# Designing a minibinder against corrinoid adenosyltransferase

How does a small protein grip a surface that is charged in one place and oily in the next? This site on corrinoid adenosyltransferase from Katanobacteria mixes arginine-bearing helices with loops that expose aromatic rings, leucines and bare backbone. A binder has to cover the nonpolar parts while offering a partner to the polar groups it takes out of water.

Target sequence: MKIYTRTGDNGKTSLFTGERTSKDALRIICIGTIDELNAAIGVVVSQLKNTPSSEDTAIRLRTIQRKLFTTGSSLANSNLSITQEDINNMEASIDYLTDHLPTLNNFILPGGSQAASSCHLARTICRRCERLLVTLNNTESIDPLVLQFFNRLSDYLFTIARAININEGTGEIIWNRHNL

Starting binder, 93 residues: QKEKVEKFAKELREVLEAYGDFSDKVIDRWVEFVEENEISSFLDLVENVTAEDLADFLRAKGISDNDGNDVFMIIVFFAAEEKEEEEEEEASQ

Backbone model:
Amino acid sequence: MKIYTRTGDNGKTSLFTGERTSKDALRIICIGTIDELNAAIGVVVSQLKNTPSSEDTAIRLRTIQRKLFTTGSSLANSNLSITQEDINNMEASIDYLTDHLPTLNNFILPGGSQAASSCHLARTICRRCERLLVTLNNTESIDPLVLQFFNRLSDYLFTIARAININEGTGEIIWNRHNL
Amino acid sequence: QKEKVEKFAKELREVLEAYGDFSDKVIDRWVEFVEENEISSFLDLVENVTAEDLADFLRAKGISDNDGNDVFMIIVFFAAEEKEEEEEEEASQ
């Protein structure tokens, strides 16, 4: 079976139903952006050092990748779904990491180690995913647990990036008003 | 002064809404901070509020460090523009 078809080469299908085409386009953009986020998290995993603390981080990130596949599949017409336990587990993970990090009493430039910097990039892609999903939800209802998942995920990626820098001894770049 | 604070609060809300990344709750809490502390510009906030006081306020209001940091960096960008404008005005006087 061929992976490609030629039925869309002339662009005619995009002209038949403007409203349906717009809904299909936004849904496809959401799925593609979730795939982009998943790939960005894969880059973070590839950049982690080979240490016990990095293995714990890699497990967290790979768990996120599996759940992102679930969200993408759900939007693409599958019976897979995010559960309330998935949300609860992510919140517990954020709380655990936060309790083991120093209180952040400054504002930071996103960055640090290579893995932490890539994690911040993934975080910003996650923000874009959430806004796209909110927009999609305005035109057709999507599972509210998916929206909650992405809302929590950007906070989780921020926290993971902080943890990566602490674990690698890189430190975080504190913004200072002298740099203004 | 009250008019300057009200004008800035409106401007801050419009800027943050244009980015589209922040919930109404996040934006409301930042506007609340500006109003309660009589902050009249982006530069005023950056120069006259300690990072610790701001972080404590946001945390007490349930704003994540992630959202707080992203909004602050936007504020810093606009504060830098205001500082350049002040320096140009002083140089031309």

Every effect on binding described here, like every structure, is computed rather than measured.

In the starting model, the binder's helix 5 spans both kinds of surface. Its N66, D67 and D70 face the polar patch around the target's R123, R127 and D155, while its N69, F72, M73 and V76 lie along the target's F107 and W175. Binder helix 4 runs beside the target loop from L104 to F107. Throughout, residues numbered above 100 are the target's, and the rest are the binder's. Each design is made from the running best and compared with it.

## N69V+M73R+A79E

What happens when helix 5 trades an amide for valine and takes on two charged residues?

Prediction: Binding is predicted to diminish greatly. Beforehand, N69 rests against the target's F107 and F158 and hydrogen-bonds to the I108 backbone, M73 lies on W175, and A79 grazes L180. Afterward the model cannot place the binder reliably, so there are no new contacts to read. Valine's inability to make that hydrogen bond is one plausible cost, and a charge in place of methionine is another.

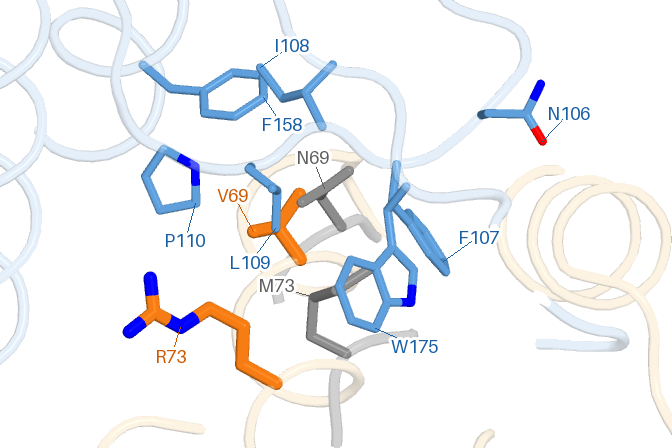
N69V and M73R near the target's F107, I108, F158 and W175, with old side chains gray, new ones orange and target residues blue. The close-ups each come from a single predicted structure, whose polar contacts are dashed; the description keeps to bonds found in a majority of the models.

## F22H+R59N+A79I

How does the binder fare with a loop histidine, a shorter residue in helix 4 and a bulkier one in helix 5?

Prediction: It is far less likely to bind, by the model. F22 and A79 originally only brush the target, whereas R59 hydrogen-bonds to the backbone of its L104. Asparagine may be too short to do the same, but no dependable complex emerges to show it.

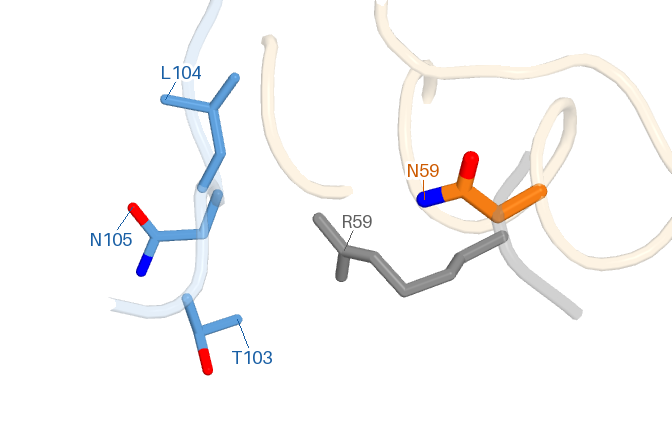
R59N beside the target's T103, L104 and N105.

## T50I+V76L+A79P

What follows from isoleucine in a loop, with leucine and proline in helix 5?

Prediction: A large predicted loss. Position 50 goes from skimming the target's R177 to resting on W175, and L76 keeps valine's contact with that ring. However, P79 loses alanine's faint touch on L180, and the binder's V46 lets go of W175 and R177. Proline lacks the backbone NH that a helix relies on, so distortion of helix 5 is a reasonable suspicion.

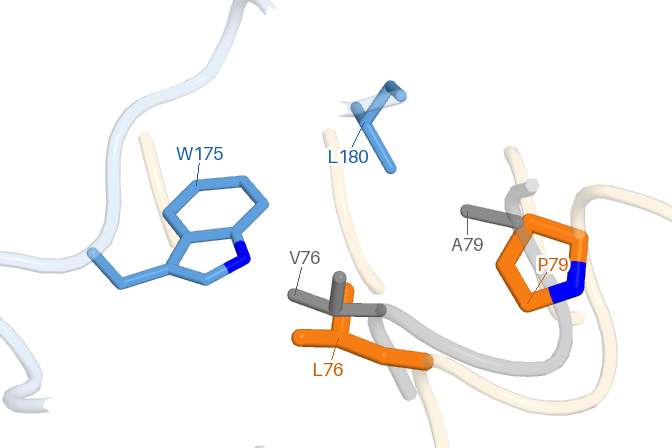
V76L and A79P with the target's W175 and L180.

## F22Y+S64A+F72Y

Does it matter if two rings gain a hydroxyl and a loop serine gives one up?

Prediction: The combination is computed to be unfavorable. Y22 stays marginal to the target's R127, and Y72 still meets F107 and W175. A64 cannot make serine's hydrogen bond to D155, which may contribute. Elsewhere, the binder's V46 loses its backbone bond to R177, although A79 settles against L180.

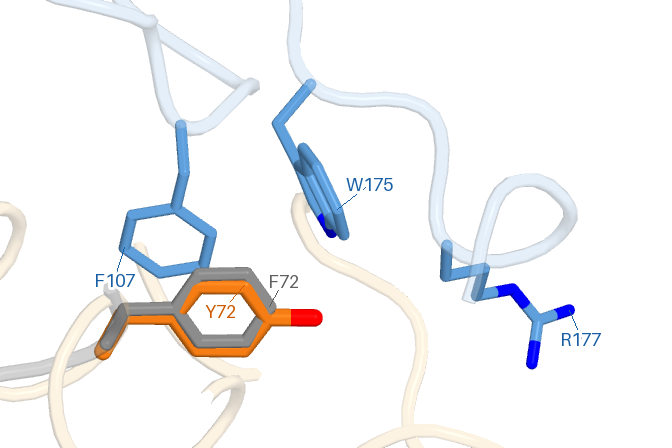
F72Y among the target's F107, W175 and R177.

## F72A

What if the only replacement trims a helix 5 phenylalanine to a methyl group?

Prediction: This is predicted to diminish binding sharply. F72 touches both F107 and W175 of the target, while alanine reaches only F107. The binder's V46 also parts from W175 and R177, and its E52 from N105. The ring appears to bridge two target loops and help seat the surrounding binder surface.

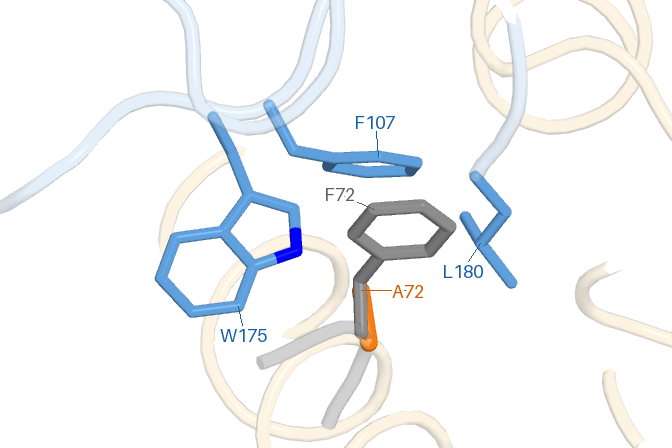
F72A with the target's F107, W175 and L180.

## F22M+V49T+D67T

How do two loop replacements combine with a neutral residue early in helix 5?

Prediction: They are computed to be strongly unfavorable. Positions 22 and 49 remain at the fringe of the interface. D67 has a salt bridge to the target's R127 but also sits near the negative D155, and threonine scarcely reaches either. Losing the bridge probably outweighs any relief from repulsion, though contacts made by the binder's V46, D65 and N66 go too.

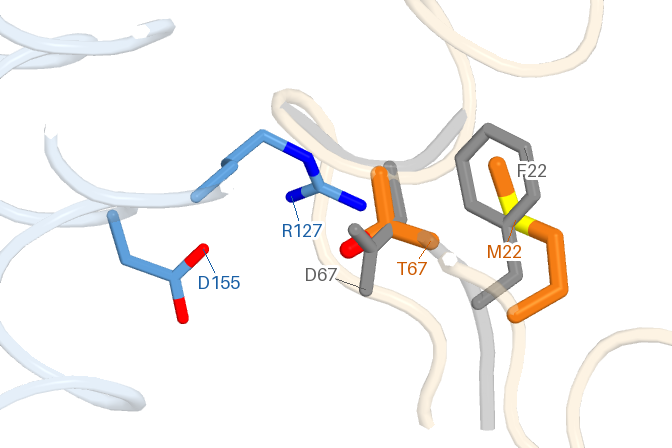
D67T and F22M near the target's R127 and D155.

## D21Q+V46A+N66T

What comes of neutralizing a loop acid, shrinking a helix 3 valine and putting threonine in helix 5?

Prediction: The design is much less likely to bind, by the model, and has no trustworthy bound arrangement. D21 is peripheral beforehand, and V46 leans on the target's W175. N66 hydrogen-bonds to R123, R127, S154 and D155, its amide serving as both donor and acceptor. A short, branched threonine is unlikely to reproduce this network, although its share of the loss is not isolated.

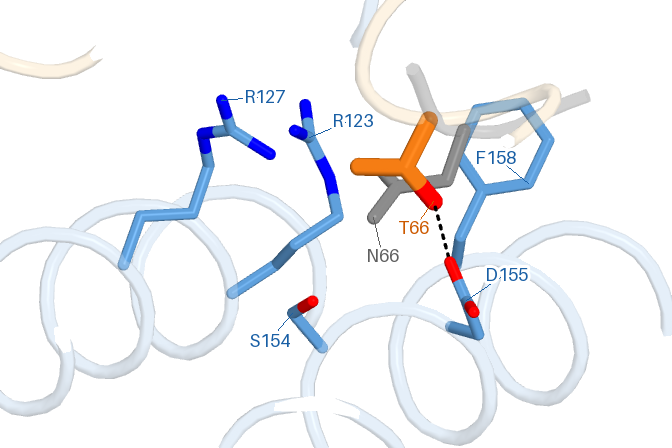
N66T amid the target's R123, R127, S154, D155 and F158.

## A55L

What does growing a helix 4 alanine into leucine do?

Prediction: The replacement is predicted to boost binding. Alanine hardly reaches the target loop, whereas leucine lies against N105, N106 and F107. The binder's A51 also gains contact with N106, though V46 loses its backbone bond to R177. Leucine seems to fill space that the methyl group leaves empty. This design becomes the running best, and A55L is carried forward.

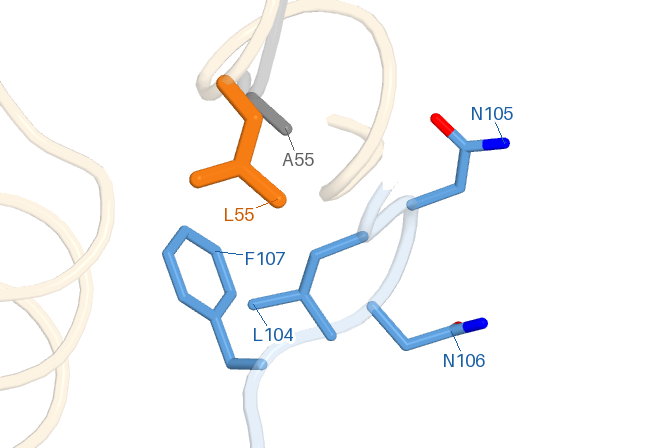
A55L along the target's L104, N105, N106 and F107.

## E47M+T50E+A51P

Suppose a glutamate leaves helix 3, another appears in the next loop, and helix 4 begins with proline: which way does binding go?

Prediction: A predicted gain. E47's backbone bond to the target's R177 gives way to methionine lying against that arginine. E50 forms a salt bridge with R177 where threonine has no lasting contact, and the backbones of the binder's V46 and V49 now bond to it too. P51 keeps alanine's contacts with N106 and F107, and proline is generally comfortable at the start of a helix. Enclosing R177 is a likely explanation, but the credit belongs to the group. All three replacements join A55L in the running best.

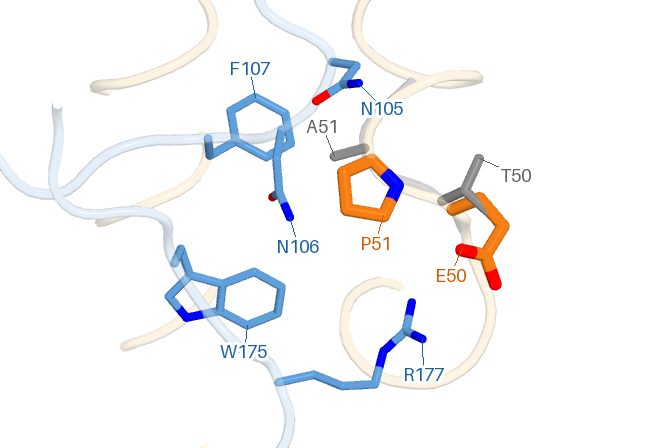
A51P and T50E with the target's N106, F107, W175 and R177.

## Y19I+D21K+A79L

What is the effect of reversing a loop charge while adding aliphatic residues to helices 1 and 5?

Prediction: Binding is predicted to diminish. In the running best, D21 lies against the target's R127 and R131 and forms a salt bridge with the latter. Lysine retains only the R127 contact, and its positive charge presumably suits these arginines poorly. I19 loses tyrosine's faint touch on R131, while L79 meets L180 as alanine does.

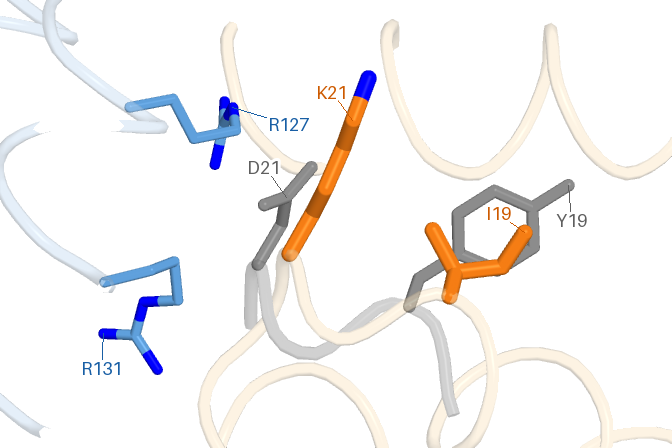
D21K and Y19I near the target's R127 and R131.

## D65E

What does an extra methylene do for the acid at the start of helix 5?

Prediction: Computed binding is essentially unchanged. Glutamate keeps aspartate's contacts with the target's L104 and F158 and adds a salt bridge to R162. The cost of desolvating and ordering a longer side chain may cancel the attraction. The running best keeps D65.

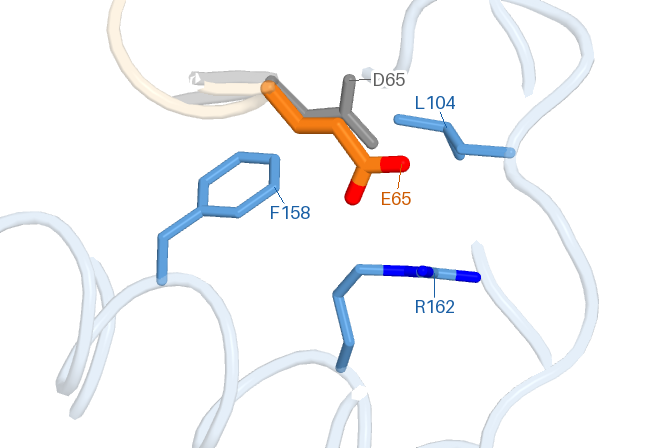
D65E with the target's L104, F158 and R162.

## G20L+D65F+V76P

How does leucine in place of a loop glycine go with phenylalanine and proline in helix 5?

Prediction: The set is computed to be highly unfavorable. F65 adds the target's F107 to the old contacts, P76 still touches W175, and position 20 remains barely within reach of R131. Next door, however, the binder's D21 loses its R131 salt bridge and its R127 contact. Replacing glycine may reshape that loop, and a mid-helix proline may strain helix 5.

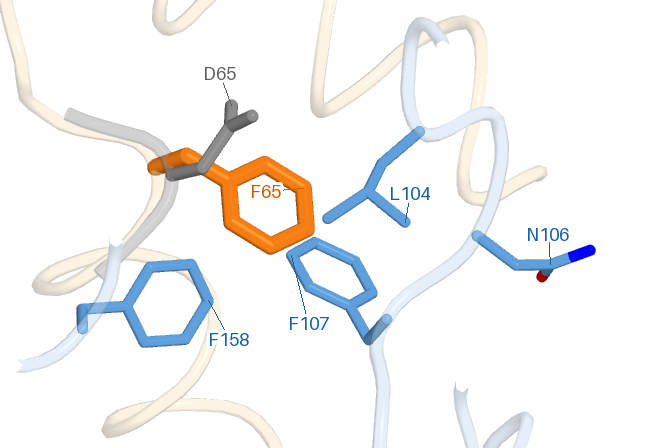
D65F among the target's L104, N106, F107 and F158.

## V49D+E52S+L54W

What happens with a loop aspartate, plus serine and tryptophan in helix 4?

Prediction: The predicted loss is large. Contacts at the replaced positions do not explain it, since 49, 52 and 54 still engage the target's R177, N105 and F107, respectively. Elsewhere, the binder's E50 loses its salt bridge to R177 and D21 leaves R127. Perhaps the bulky tryptophan, or the new charge beside E50, shifts the binder's shape.

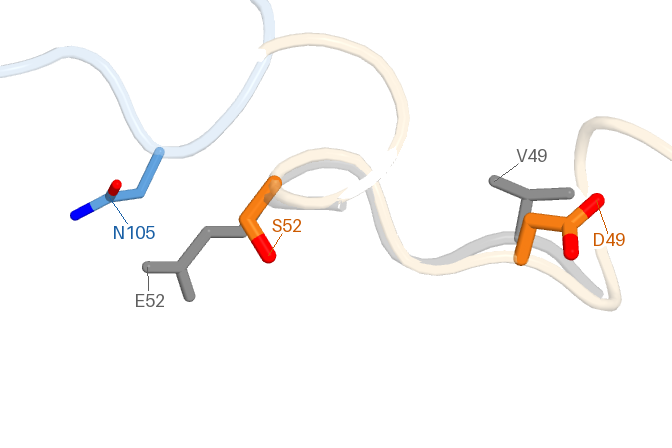
E52S and V49D, shown with the target's N105.

## F22D

What if a loop phenylalanine becomes an acid?

Prediction: The design is about as likely to bind as the running best, by the model. Phenylalanine only grazes the target's R127, whereas D22 forms a salt bridge with it, as does the neighboring D21. Meanwhile the binder's N66 loses its backbone bond to R127, and D70 its bridge to R123. The interactions appear to be redistributed with no net benefit, and F22 stays.

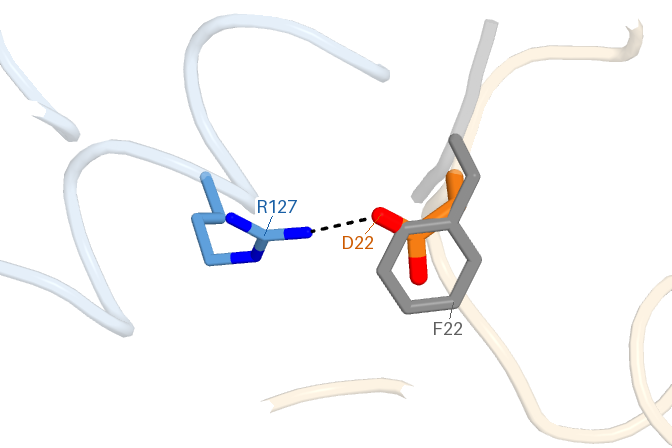
F22D beside the target's R127.

## R59V+G68Q+D70E

How does valine in helix 4 combine with two longer residues in helix 5?

Prediction: Together they are predicted to diminish binding. E70 preserves the salt bridges to the target's R123 and R127, and Q68, like glycine, hardly meets F107. V59 loses arginine's hydrogen bond to the L104 backbone, and the binder's L55 also slips off L104. A looser hold on this loop is a plausible cause.

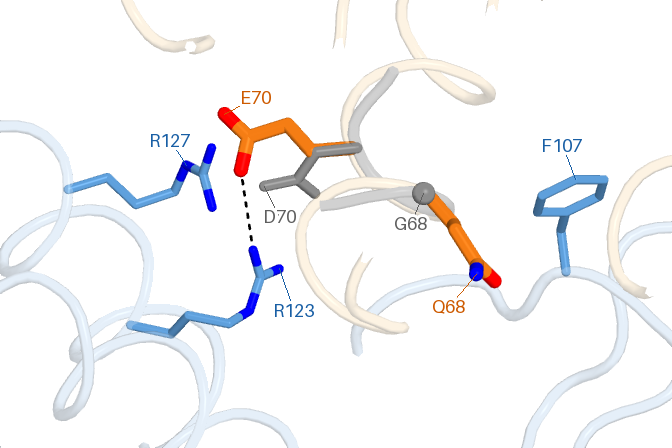
D70E and G68Q with the target's F107, R123 and R127.

## E88A

Does removing a charge near the far end of helix 5 register?

Prediction: The replacement is computed to be neutral. Neither glutamate nor alanine keeps any contact with the target, which fits a position outside the interface. The running best retains E88.

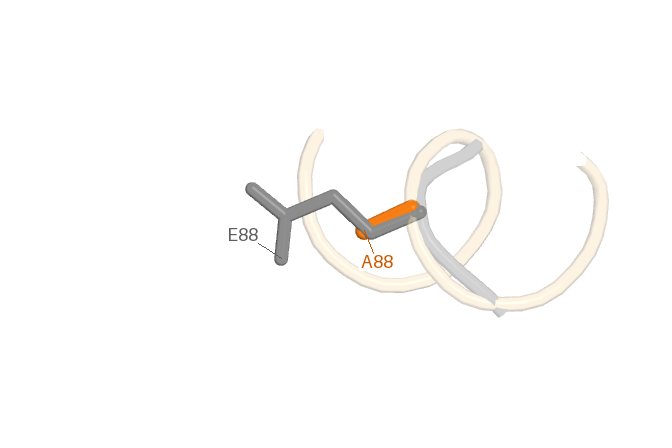
E88A, with no target residue near enough to be drawn.

## F22R+E50N+L55Y

What results from arginine and asparagine in the loops, with tyrosine in helix 4?

Prediction: The binder is far less likely to bind, by the model. Y55 keeps leucine's contacts and adds a hydrogen bond to the target's N106 backbone, though the binder's P51 loses touch with N106. R22 puts a positive charge near R127 where phenylalanine is neutral, and N50 gives up the salt bridge to R177. These charge changes could account for the loss, so tyrosine cannot be judged separately.

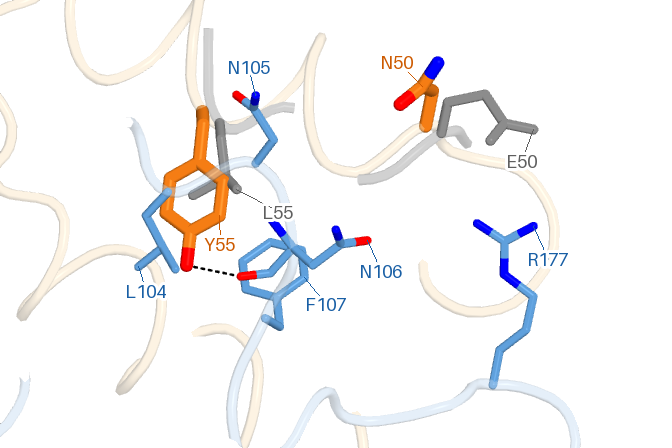
L55Y and E50N with the target's L104 to F107 loop and R177.

## E47M+T50E+A51P+L55 in the complete binder

The overall best design carries E47M+T50E+A51P+A55L. It represents a large predicted gain over the start, and its interface is modelled with confidence.

Final sequence: QKEKVEKFAKELREVLEAYGDFSDKVIDRWVEFVEENEISSFLDLVMNVEPEDLLDFLRAKGISDNDGNDVFMIIVFFAAEEKEEEEEEEASQ

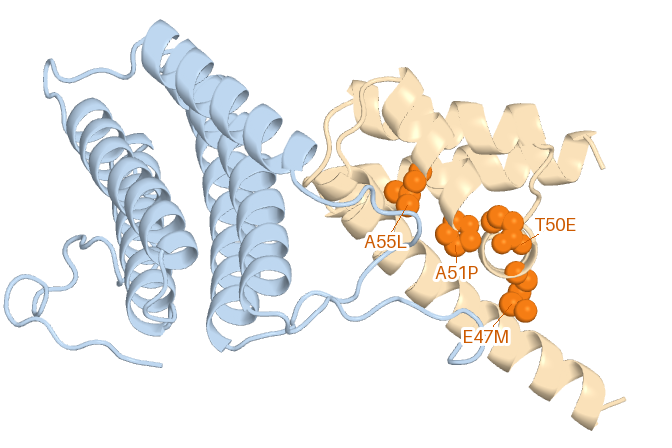
The whole final complex, with the target pale blue, the binder pale orange and the side chains that differ from the start as orange spheres.

## What does this target want from a binder?

Opposite the target's R123, R127 and R131, the predictions favor acids at binder positions 21, 67 and 70, with N66 and S64 supplying hydrogen bonds around D155. They also favor side chains that can bond to exposed target backbone, as R59 and N69 do. These preferences are inferred from contacts and from replacements made in groups.

The most direct evidence concerns nonpolar packing. The predictions favor an aromatic ring at binder position 72, spanning the target's F107 and W175, and leucine over alanine at 55, against the L104 to F107 loop. The binder's V46, L54, M73 and V76 complete that surface. M47, E50 and P51 are favored as a set, offering the target's R177 a nonpolar neighbor and an acid, with proline opening helix 4.

The predictions argue against trimming position 72 and, less directly, against prolines within helix 5, positive charges at 21 or 22, and loss of the established polar partners. An added salt bridge, as with D65E or F22D, need not bring a predicted gain, so each new contact has to be weighed against what happens across the rest of the interface.